# A nanobody against a viral ACB domain

The site on this ACB domain-containing protein, from Florenciella sp. virus SA2, posed a problem of mixed chemistry. Hydrophobic helical surface lay beside a polar loop, so a nanobody had to cover nonpolar side chains without stranding charges or backbone groups.

Target sequence: MNKSNLENKFDMSCMLIKTLVRPPSDKDLLYLYGMYKQATIGNCNDVEPSKFNMKQHAKWEAWSMKKDIHKSVAMAFYIAKVDEIFVALNKR

Starting nanobody: QVQLQESGGGLVQPGGSLRLSCAASGRLSSGAAVSWFRQAPGKEREFVATALWGGGMPFYADSVQGRFTVSRDNAKNTVYLQMNSLKPEDTAVYYCAIFDILPRGSFEQYWGQGTQVTVSS

In silico complex, binder last:
């Protein structure tokens, strides 16, 4: 079964974000991580990590905050954020 | 705090067209996703289309690509689904849904009550 147009664009956006010479902000990276996990896995069912594991806790929280977003909508949010990042870079 | 009202459903012959409307009461952020879902009797609710309120390219399920178009009217706070070349398999209750970001960074969902679309000879 062939991938949808949405899935293809989502895959392209995942590849494009990796091409940046300067990484996106931590806020944008966490947003993208959360939408990626929601789009590919669905709701977070991982146990909340210790708050002292700050990176792991931030990632868990970013994913958990996307609870119940439909996977197709999460892909659309991911694509839109990547486009926003590239548009902002072009205006500099 | 956002309420959605769908309208525009009805009975139509195969090959016909309908335009569904989803009127929102309340302010939508530009980052909100406005989505259409449908549910046929005895089937699970399925994704139809989504677009950001602030703009950008809409996305469609493969089964409706090229036949359905999402648009919006910011002045009326309304999203439309134009459905062309309708088929019997498009028969379903169509739901408008909005996924909007809350100040703390989580998302809230708002759903309409649905509007019936029946495609039959």
């Amino acid at each position: 079964m062939n991938k949808s147009n949405l899935e293809n664009k989502f895959d392209m956006s995942c590849m494009l974000i990796k091409t940046l010479v300067r990484p996106p902000s931590d806020k944008d990276l966490l947003y993208l991580y959360g939408m990626y996990k929601q789009a590919t896995i669905g709701n977070c069912n991982d146990v909340e990590p210790s708050k002292f594991n700050m990176k792991q806790h931030a990632k868990w929280e970013a994913w958990s905050m996307k609870k119940d977003i439909h996977k197709s909508v999460a892909m659309a949010f991911y694509i839109a954020k990547v486009d926003e990042i590239f548009v902002a870079l072009n205006k500099r | 705090q956002v309420q959605l009202q769908e309208s525009g459903g009805g009975l139509v012959q195969p090959g016909g067209s309908l335009r569904l409307s989803c009127a929102a009461s309340g302010r939508l952020s530009s980052g909100a996703a406005v989505s259409w879902f449908r549910q046929a009797p005895g089937k699970e609710r399925e994704f139809v289309a989504t677009a950001l309120w602030g703009g950008g390219m809409p996305f469609y399920a493969d089964s409706v690509q090229g036949r359905f178009t999402v648009s919006r009217d910011n002045a009326k706070n309304t999203v439309y689904l134009q459905m062309n070349s309708l088929k019997p398999e498009d028969t379903a209750v169509y739901y408008c849904a909005i996924f909007d970001i809350l100040p703390r960074g989580s998302f809230e969902q708002y759903w309409g009550q649905g509007t019936q679309v029946t495609v039959s000879s």

Every structure here was computed, and every gain, loss or tie was an estimate, not a measurement. Numbering runs sequentially along each chain, without an antibody scheme. Substitutions are always in the binder, and the parent sequence means the best design up to that round.

## CDR3 and the helical face

Round 1 combined Phe59→Leu and Phe99→Lys. In CDR2, Phe59 had packed on target Leu6, Lys9, Ala76 and Ile79; in CDR3, Phe99 had covered target Ile69, Val73 and Phe77. Predicted affinity fell steeply, and no reliable pose emerged. Burying lysine in a nonpolar patch was a plausible cause, though neither substitution was isolated.

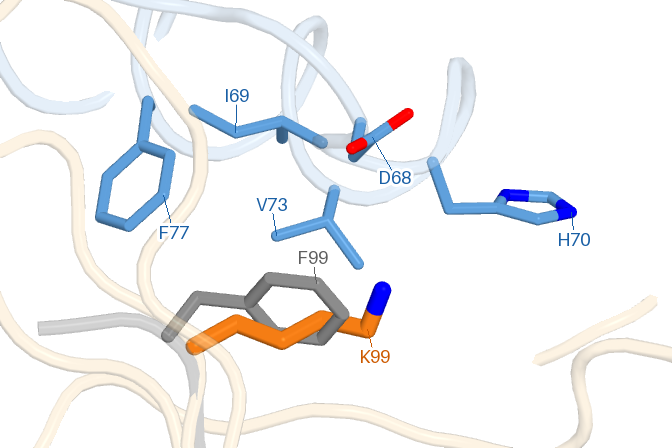
Phe99→Lys overlaid on the parent pose near target Ile69, Val73 and Phe77, with the old side chain gray, the new one orange and target residues blue. Dashes in these pictures mark polar contacts in a single prediction; only those that persist from model to model count as bonds in the text.

Round 2 made Phe107→Ala, removing a CDR3 ring that had lain against target Met35, Ile69 and Phe77. The modelled binder held the target more firmly and became the parent sequence. Ala107 kept Ile69 and formed a backbone-to-backbone hydrogen bond with target Met65. Binder Ile101 took over Met35 and Phe77, and Gly105 made a backbone hydrogen bond to target Lys66, although binder Leu52 lost Phe77. Removing the ring probably let the loop settle closer.

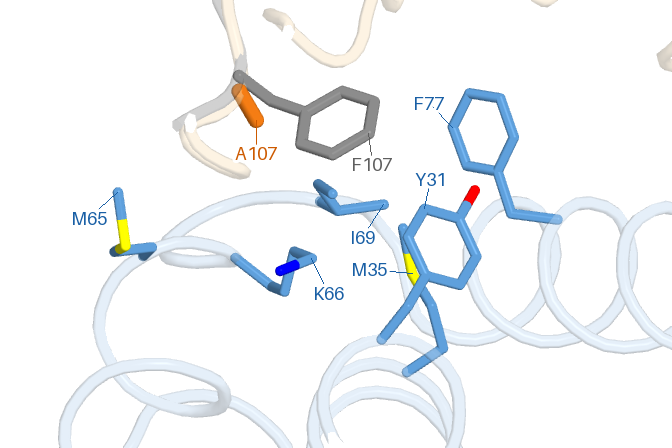
Phe107→Ala among target Met35, Met65, Lys66, Ile69 and Phe77.

Round 3 paired Gly31→Ala, at a CDR1 position grazing target Phe77, with Phe99→Tyr on the nonpolar patch. The change was neutral for predicted binding and was not kept. Ala31 remained peripheral, while Tyr99 retained Ile69, Val73 and Phe77, suggesting room for a hydroxyl.

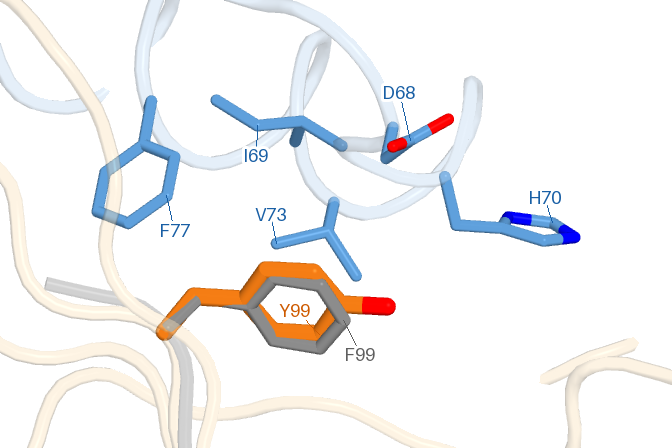
Phe99→Tyr beside target Ile69, Val73 and Phe77.

In round 4, the binder received Gly31→Asp, Ser35→Gly, Arg104→His and Ala107→Arg. The first three positions had only brushed target Phe77, Val73 and Met65, respectively, while Ala107 had sat against Met65 and Ile69. Severe predicted impairment followed, without a dependable pose. Arginine may have crowded the closely fitted loop, but the four effects were inseparable.

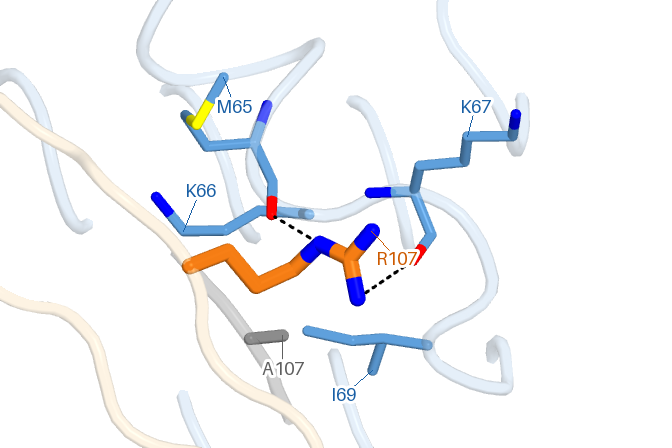
Ala107→Arg near target Met65, Lys66 and Ile69.

Round 5 tested Phe99→Leu alone, replacing the ring over target Ile69, Val73 and Phe77. Compared with the parent sequence, it was predicted to reduce affinity. Leu99 lost Val73, and binder Asp62 and Gln109 lost hydrogen bonds to the backbone of target Asn5 and Asp68, respectively. Leucine's shape perhaps fitted the patch less well.

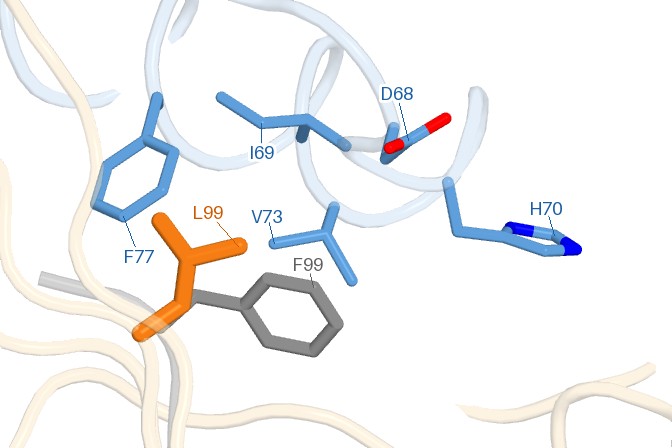
Phe99→Leu facing target Ile69, Val73 and Phe77.

Round 6 tried Phe99→Ile at the same patch. Computed affinity barely moved, and the parent sequence stayed. Ile99 maintained the packing on target Ile69, Val73 and Phe77, so aromaticity appeared dispensable. Branching nearer the backbone may have suited this space better than leucine's geometry.

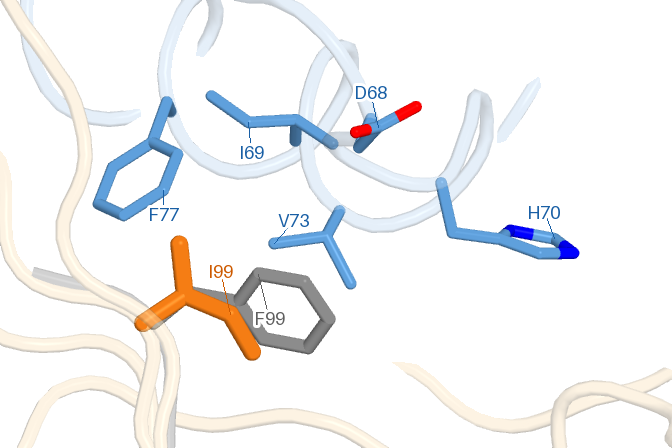
Phe99→Ile facing target Ile69, Val73 and Phe77.

## CDR2 and the neighbouring strands

Round 7 combined Thr50→Tyr, Phe59→Tyr, Phe99→Leu and Arg104→Gly. Thr50 and Arg104 had lightly touched target Ala76 and Met65, while both phenylalanines had packed on the helices. The binder was predicted to hold far less firmly, and its placement was uncertain. Leu99 was already a liability, and a bulky Tyr50 may have added crowding.

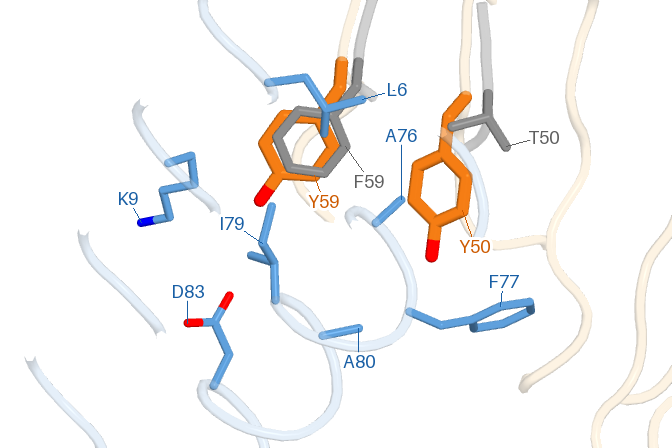
Phe59→Tyr and Thr50→Tyr near target Leu6, Lys9, Ala76 and Ile79.

Round 8 made Ser35→Arg, where the binder's serine had just reached target Val73. This change badly hurt predicted binding and left no credible pose. The light contact probably concealed a confined space, unsuited to a long, charged side chain.

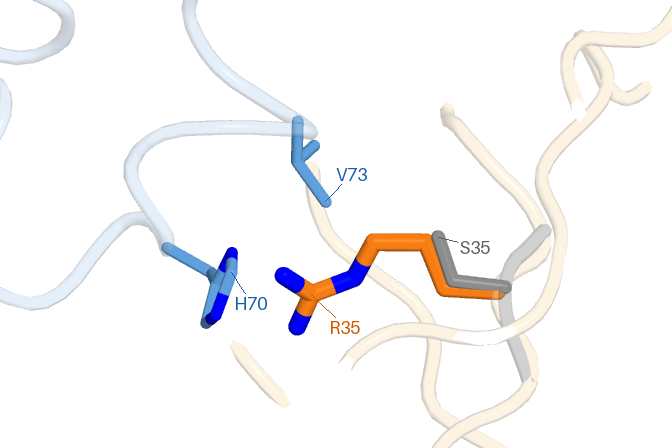
Ser35→Arg overlaid on the parent pose near target His70 and Val73.

In round 9, Phe59→Trp enlarged the ring lying on target Leu6, Lys9, Ala76 and Ile79. There was no net predicted effect, and it was not adopted. Trp59 gained Asn5 but gave up Ala76, apparently trading one contact for another.

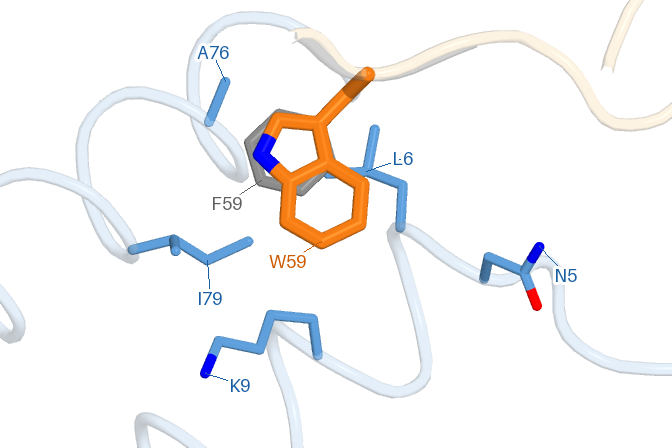
Phe59→Trp among target Asn5, Leu6, Lys9, Ala76 and Ile79.

Round 10 joined Leu52→Ile and Gly54→Ser. Leu52 had skimmed target Ala80, and Gly54 had no lasting contact. The pair was predicted to enhance affinity, and both entered the parent sequence. Ile52 packed on Phe77 and Ala80, while Ser54 stayed off the target. Binder Phe47 gained target His70, and Asp62 lost its bond to Asn5. Better nonpolar packing was a likely reason, although Ser54 might have influenced the loop's shape.

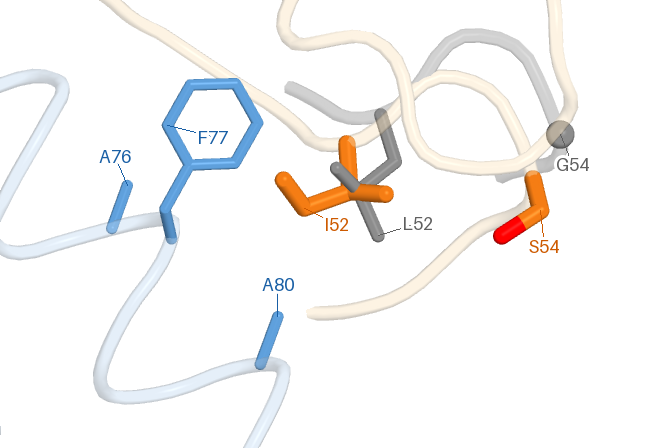
Leu52→Ile and Gly54→Ser near target Ala76, Phe77 and Ala80.

## The surface around Phe77 and the target loop

Round 11 introduced Ser35→Arg, Ile52→Ala, Phe99→Trp and Ser106→Thr. Ser35 had bordered target Val73, Ile52 and Phe99 had shared Phe77, and Ser106 had rested on Met65. Predicted affinity dropped sharply, with no trustworthy pose. Arg35 alone had done similar damage, so little could be inferred about the others.

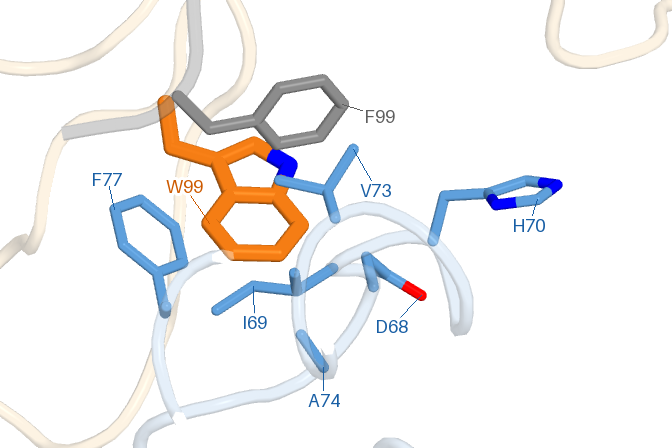
Phe99→Trp overlaid on the parent pose near target Ile69, Val73 and Phe77.

Round 12 made Ser35→Asn, Phe99→Gly, Ile101→Ser and Ser106→Gly. The serines had met target Val73 and Met65, Phe99 had filled its patch, and Ile101 had packed on target Tyr31, Met35 and Phe77. The modelled hold was much weaker, and no pose was convincing. Stripping two hydrophobic side chains probably removed much of the cover over Phe77.

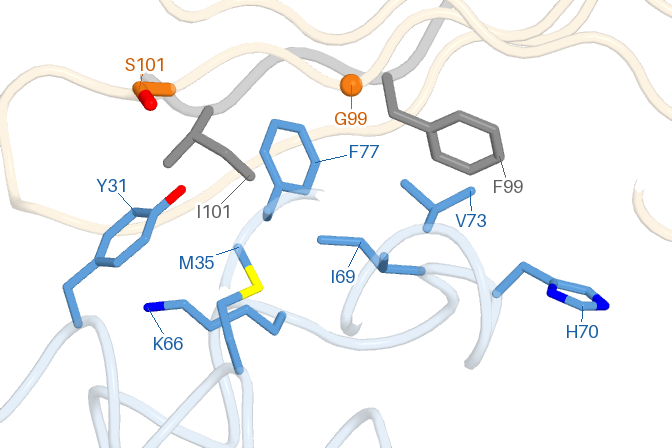
Ile101→Ser and Phe99→Gly near target Tyr31, Met35, Ile69, Val73 and Phe77.

Round 13 combined Gly31→Asp, Pro58→Thr, Ser106→Arg and Gln109→Ile. Gly31 had grazed target Phe77, Pro58 had no stable contact, Ser106 had touched Met65, and Gln109 had hydrogen-bonded to the Asp68 backbone. The set helped predicted binding, and all four were carried forward.

Binder Asp31 packed on and hydrogen-bonded to target Tyr31. Arg106 kept Met65, Thr58 remained uninvolved, and Ile109 exchanged the hydrogen bond for packing on Asp68 and Ile69. Binder Phe47, Ile52 and Met57 gained target Val73, Ala76 and Ala80, respectively, though Phe47 lost His70. The new polar contact and broader packing could both have contributed, and no substitution could take sole credit.

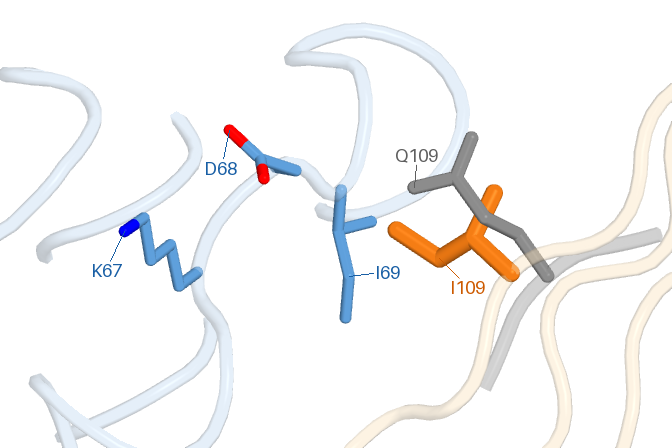
Gln109→Ile beside target Lys67, Asp68 and Ile69.

In round 14, the binder received Ala32→Met and Ile109→Arg. Ala32 had been at the fringe of target Phe77, and Ile109 had lain on Asp68 and Ile69. No net predicted effect followed, and the parent sequence stood. Met32 stayed marginal, while Arg109 lost Ile69 but hydrogen-bonded to the Asp68 backbone, possibly an even exchange.

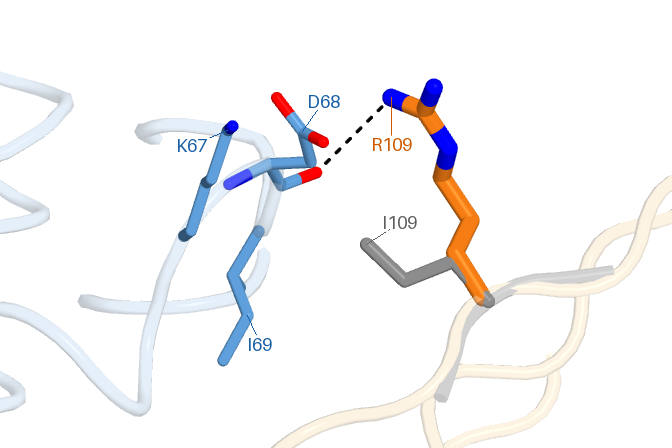
Ile109→Arg beside target Lys67, Asp68 and Ile69.

Round 15 applied Phe99→Leu to the updated parent sequence, where the ring still covered target Ile69, Val73 and Phe77. It was predicted to reduce affinity. This time leucine retained all those partners, so the contacts did not explain the loss, and losing Val73 was probably not the whole story in round 5.

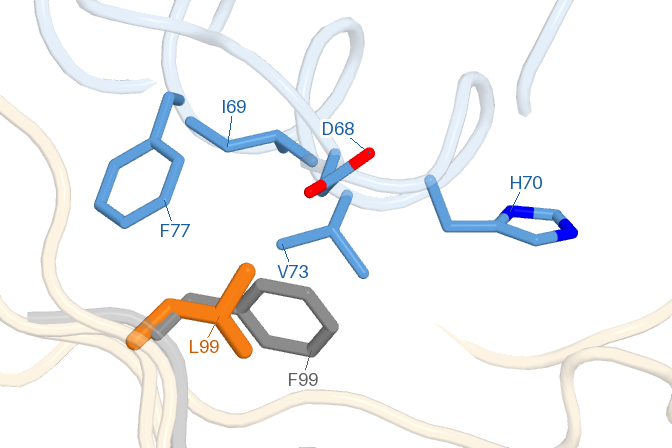
Phe99→Leu with target Ile69, His70, Val73 and Phe77.

## CDR1 and the CDR3 backbone

Round 16 tested Val34→Leu at a CDR1 position without steady target contact. Computed affinity was essentially unchanged, and valine was retained. Leu34 also stayed clear of the target, consistent with a conservative swap outside the interface.

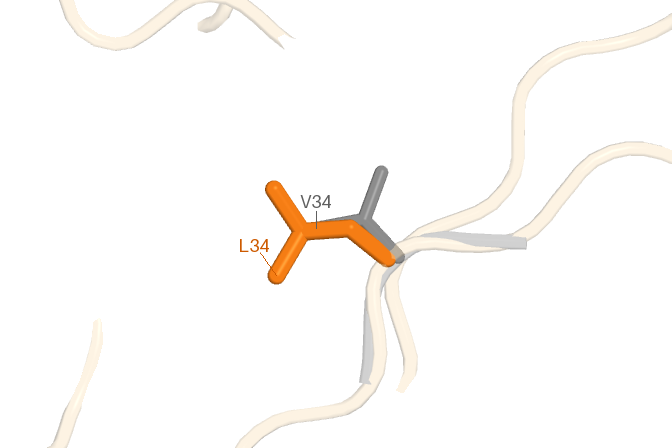
Val34→Leu, with no target residue close enough to draw.

Round 17 made Ile52→Gly, Phe99→Leu, Arg104→Lys and Ala107→Tyr. Ile52 had covered target Ala76, Phe77 and Ala80, and Phe99 its usual patch. Arg104 had brushed Met65, and Ala107 had bonded to that residue's backbone. The binder was predicted to hold far less firmly.

The pose shifted. Gly52 scarcely reached Ala80, Lys104 lost contact, Leu99 moved to target Tyr31 and Phe77, and Tyr107 packed on Met65 and Lys66 without the backbone bond. Binder Asp31 left Tyr31 for a salt bridge with target Lys81, close to the like-charged Glu84. Lost packing and added bulk probably displaced the binder together.

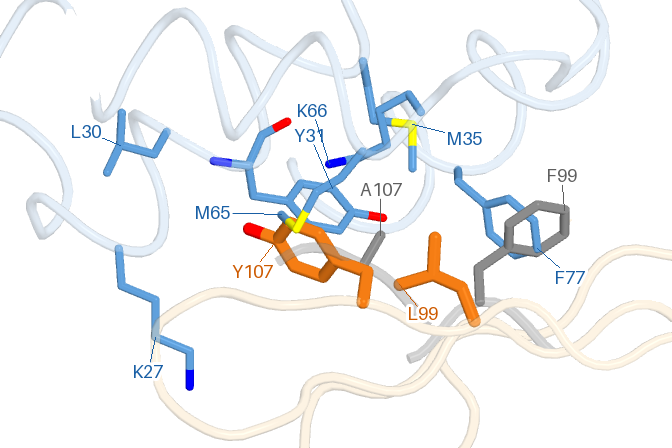
Ala107→Tyr and Phe99→Leu near target Tyr31, Met65, Lys66 and Phe77, with the old binder laid onto the new pose.

Round 18 combined Ser35→Tyr, Phe99→Met, Gly105→Pro and Ala107→Val. Ser35 and Phe99 had faced target Val73, while Gly105 and Ala107 had made backbone hydrogen bonds with Lys66 and Met65. The changes greatly hurt predicted binding, and no reliable pose was found. Proline may have distorted the loop and tyrosine crowded the interface, but neither was tested alone.

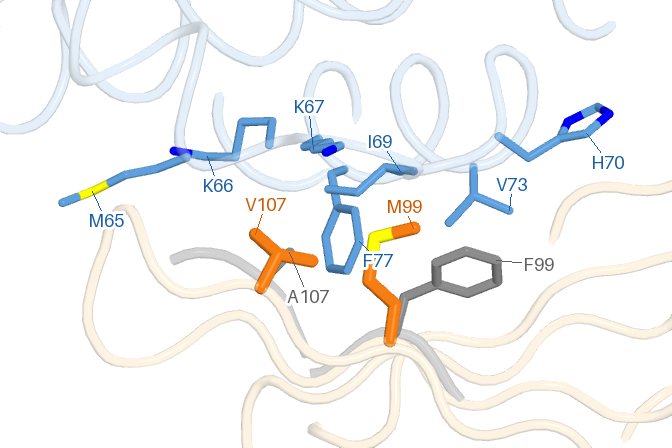
Phe99→Met and Ala107→Val overlaid on the parent pose near target Met65, Ile69, Val73 and Phe77.

## The whole interface

The best design came from round 13. It carried Gly31→Asp, Leu52→Ile, Gly54→Ser, Pro58→Thr, Ser106→Arg, Phe107→Ala and Gln109→Ile, and was predicted to bind far better than the start, with a confidently modelled interface.

Final nanobody: QVQLQESGGGLVQPGGSLRLSCAASGRLSSDAAVSWFRQAPGKEREFVATAIWSGGMTFYADSVQGRFTVSRDNAKNTVYLQMNSLKPEDTAVYYCAIFDILPRGRAEIYWGQGTQVTVSS

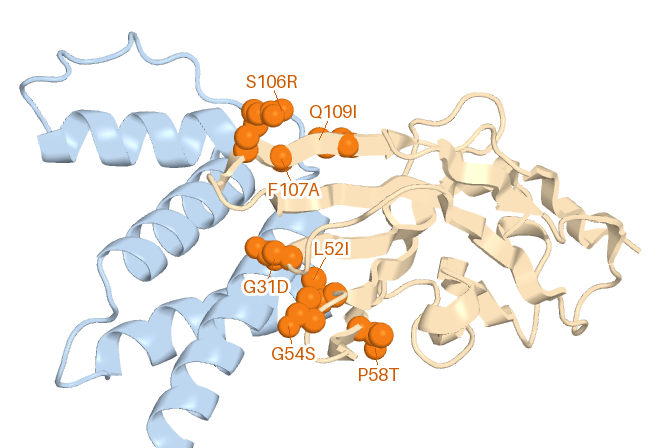
The final complex, with the target pale blue, the binder pale orange and side chains differing from the start as orange spheres.

The predictions favored hydrophobic cover around target Phe77, supplied by binder Ala33, Ile52, Phe99 and Ile101. Position 99 also covered Ile69 and Val73, and accepted phenylalanine, isoleucine or, in a paired change, tyrosine. An aromatic ring at 59 suited target Leu6, Lys9 and Ile79, while framework Phe37 and Phe47 flanked Val73.

Along target Met65 and Lys66, the models favored a close CDR3 backbone, with alanine at 107 and glycine at 105. At the edges, the best design placed binder Asp31 against target Tyr31, and position 109 accommodated either nonpolar packing or a hydrogen bond.

The clearest things to avoid were arginine at binder position 35, leucine at 99 and phenylalanine at 107. With less certainty, because those substitutions came in groups, the predictions also disfavored burying a charge at 99, shrinking 52 or 101, and placing proline at 105.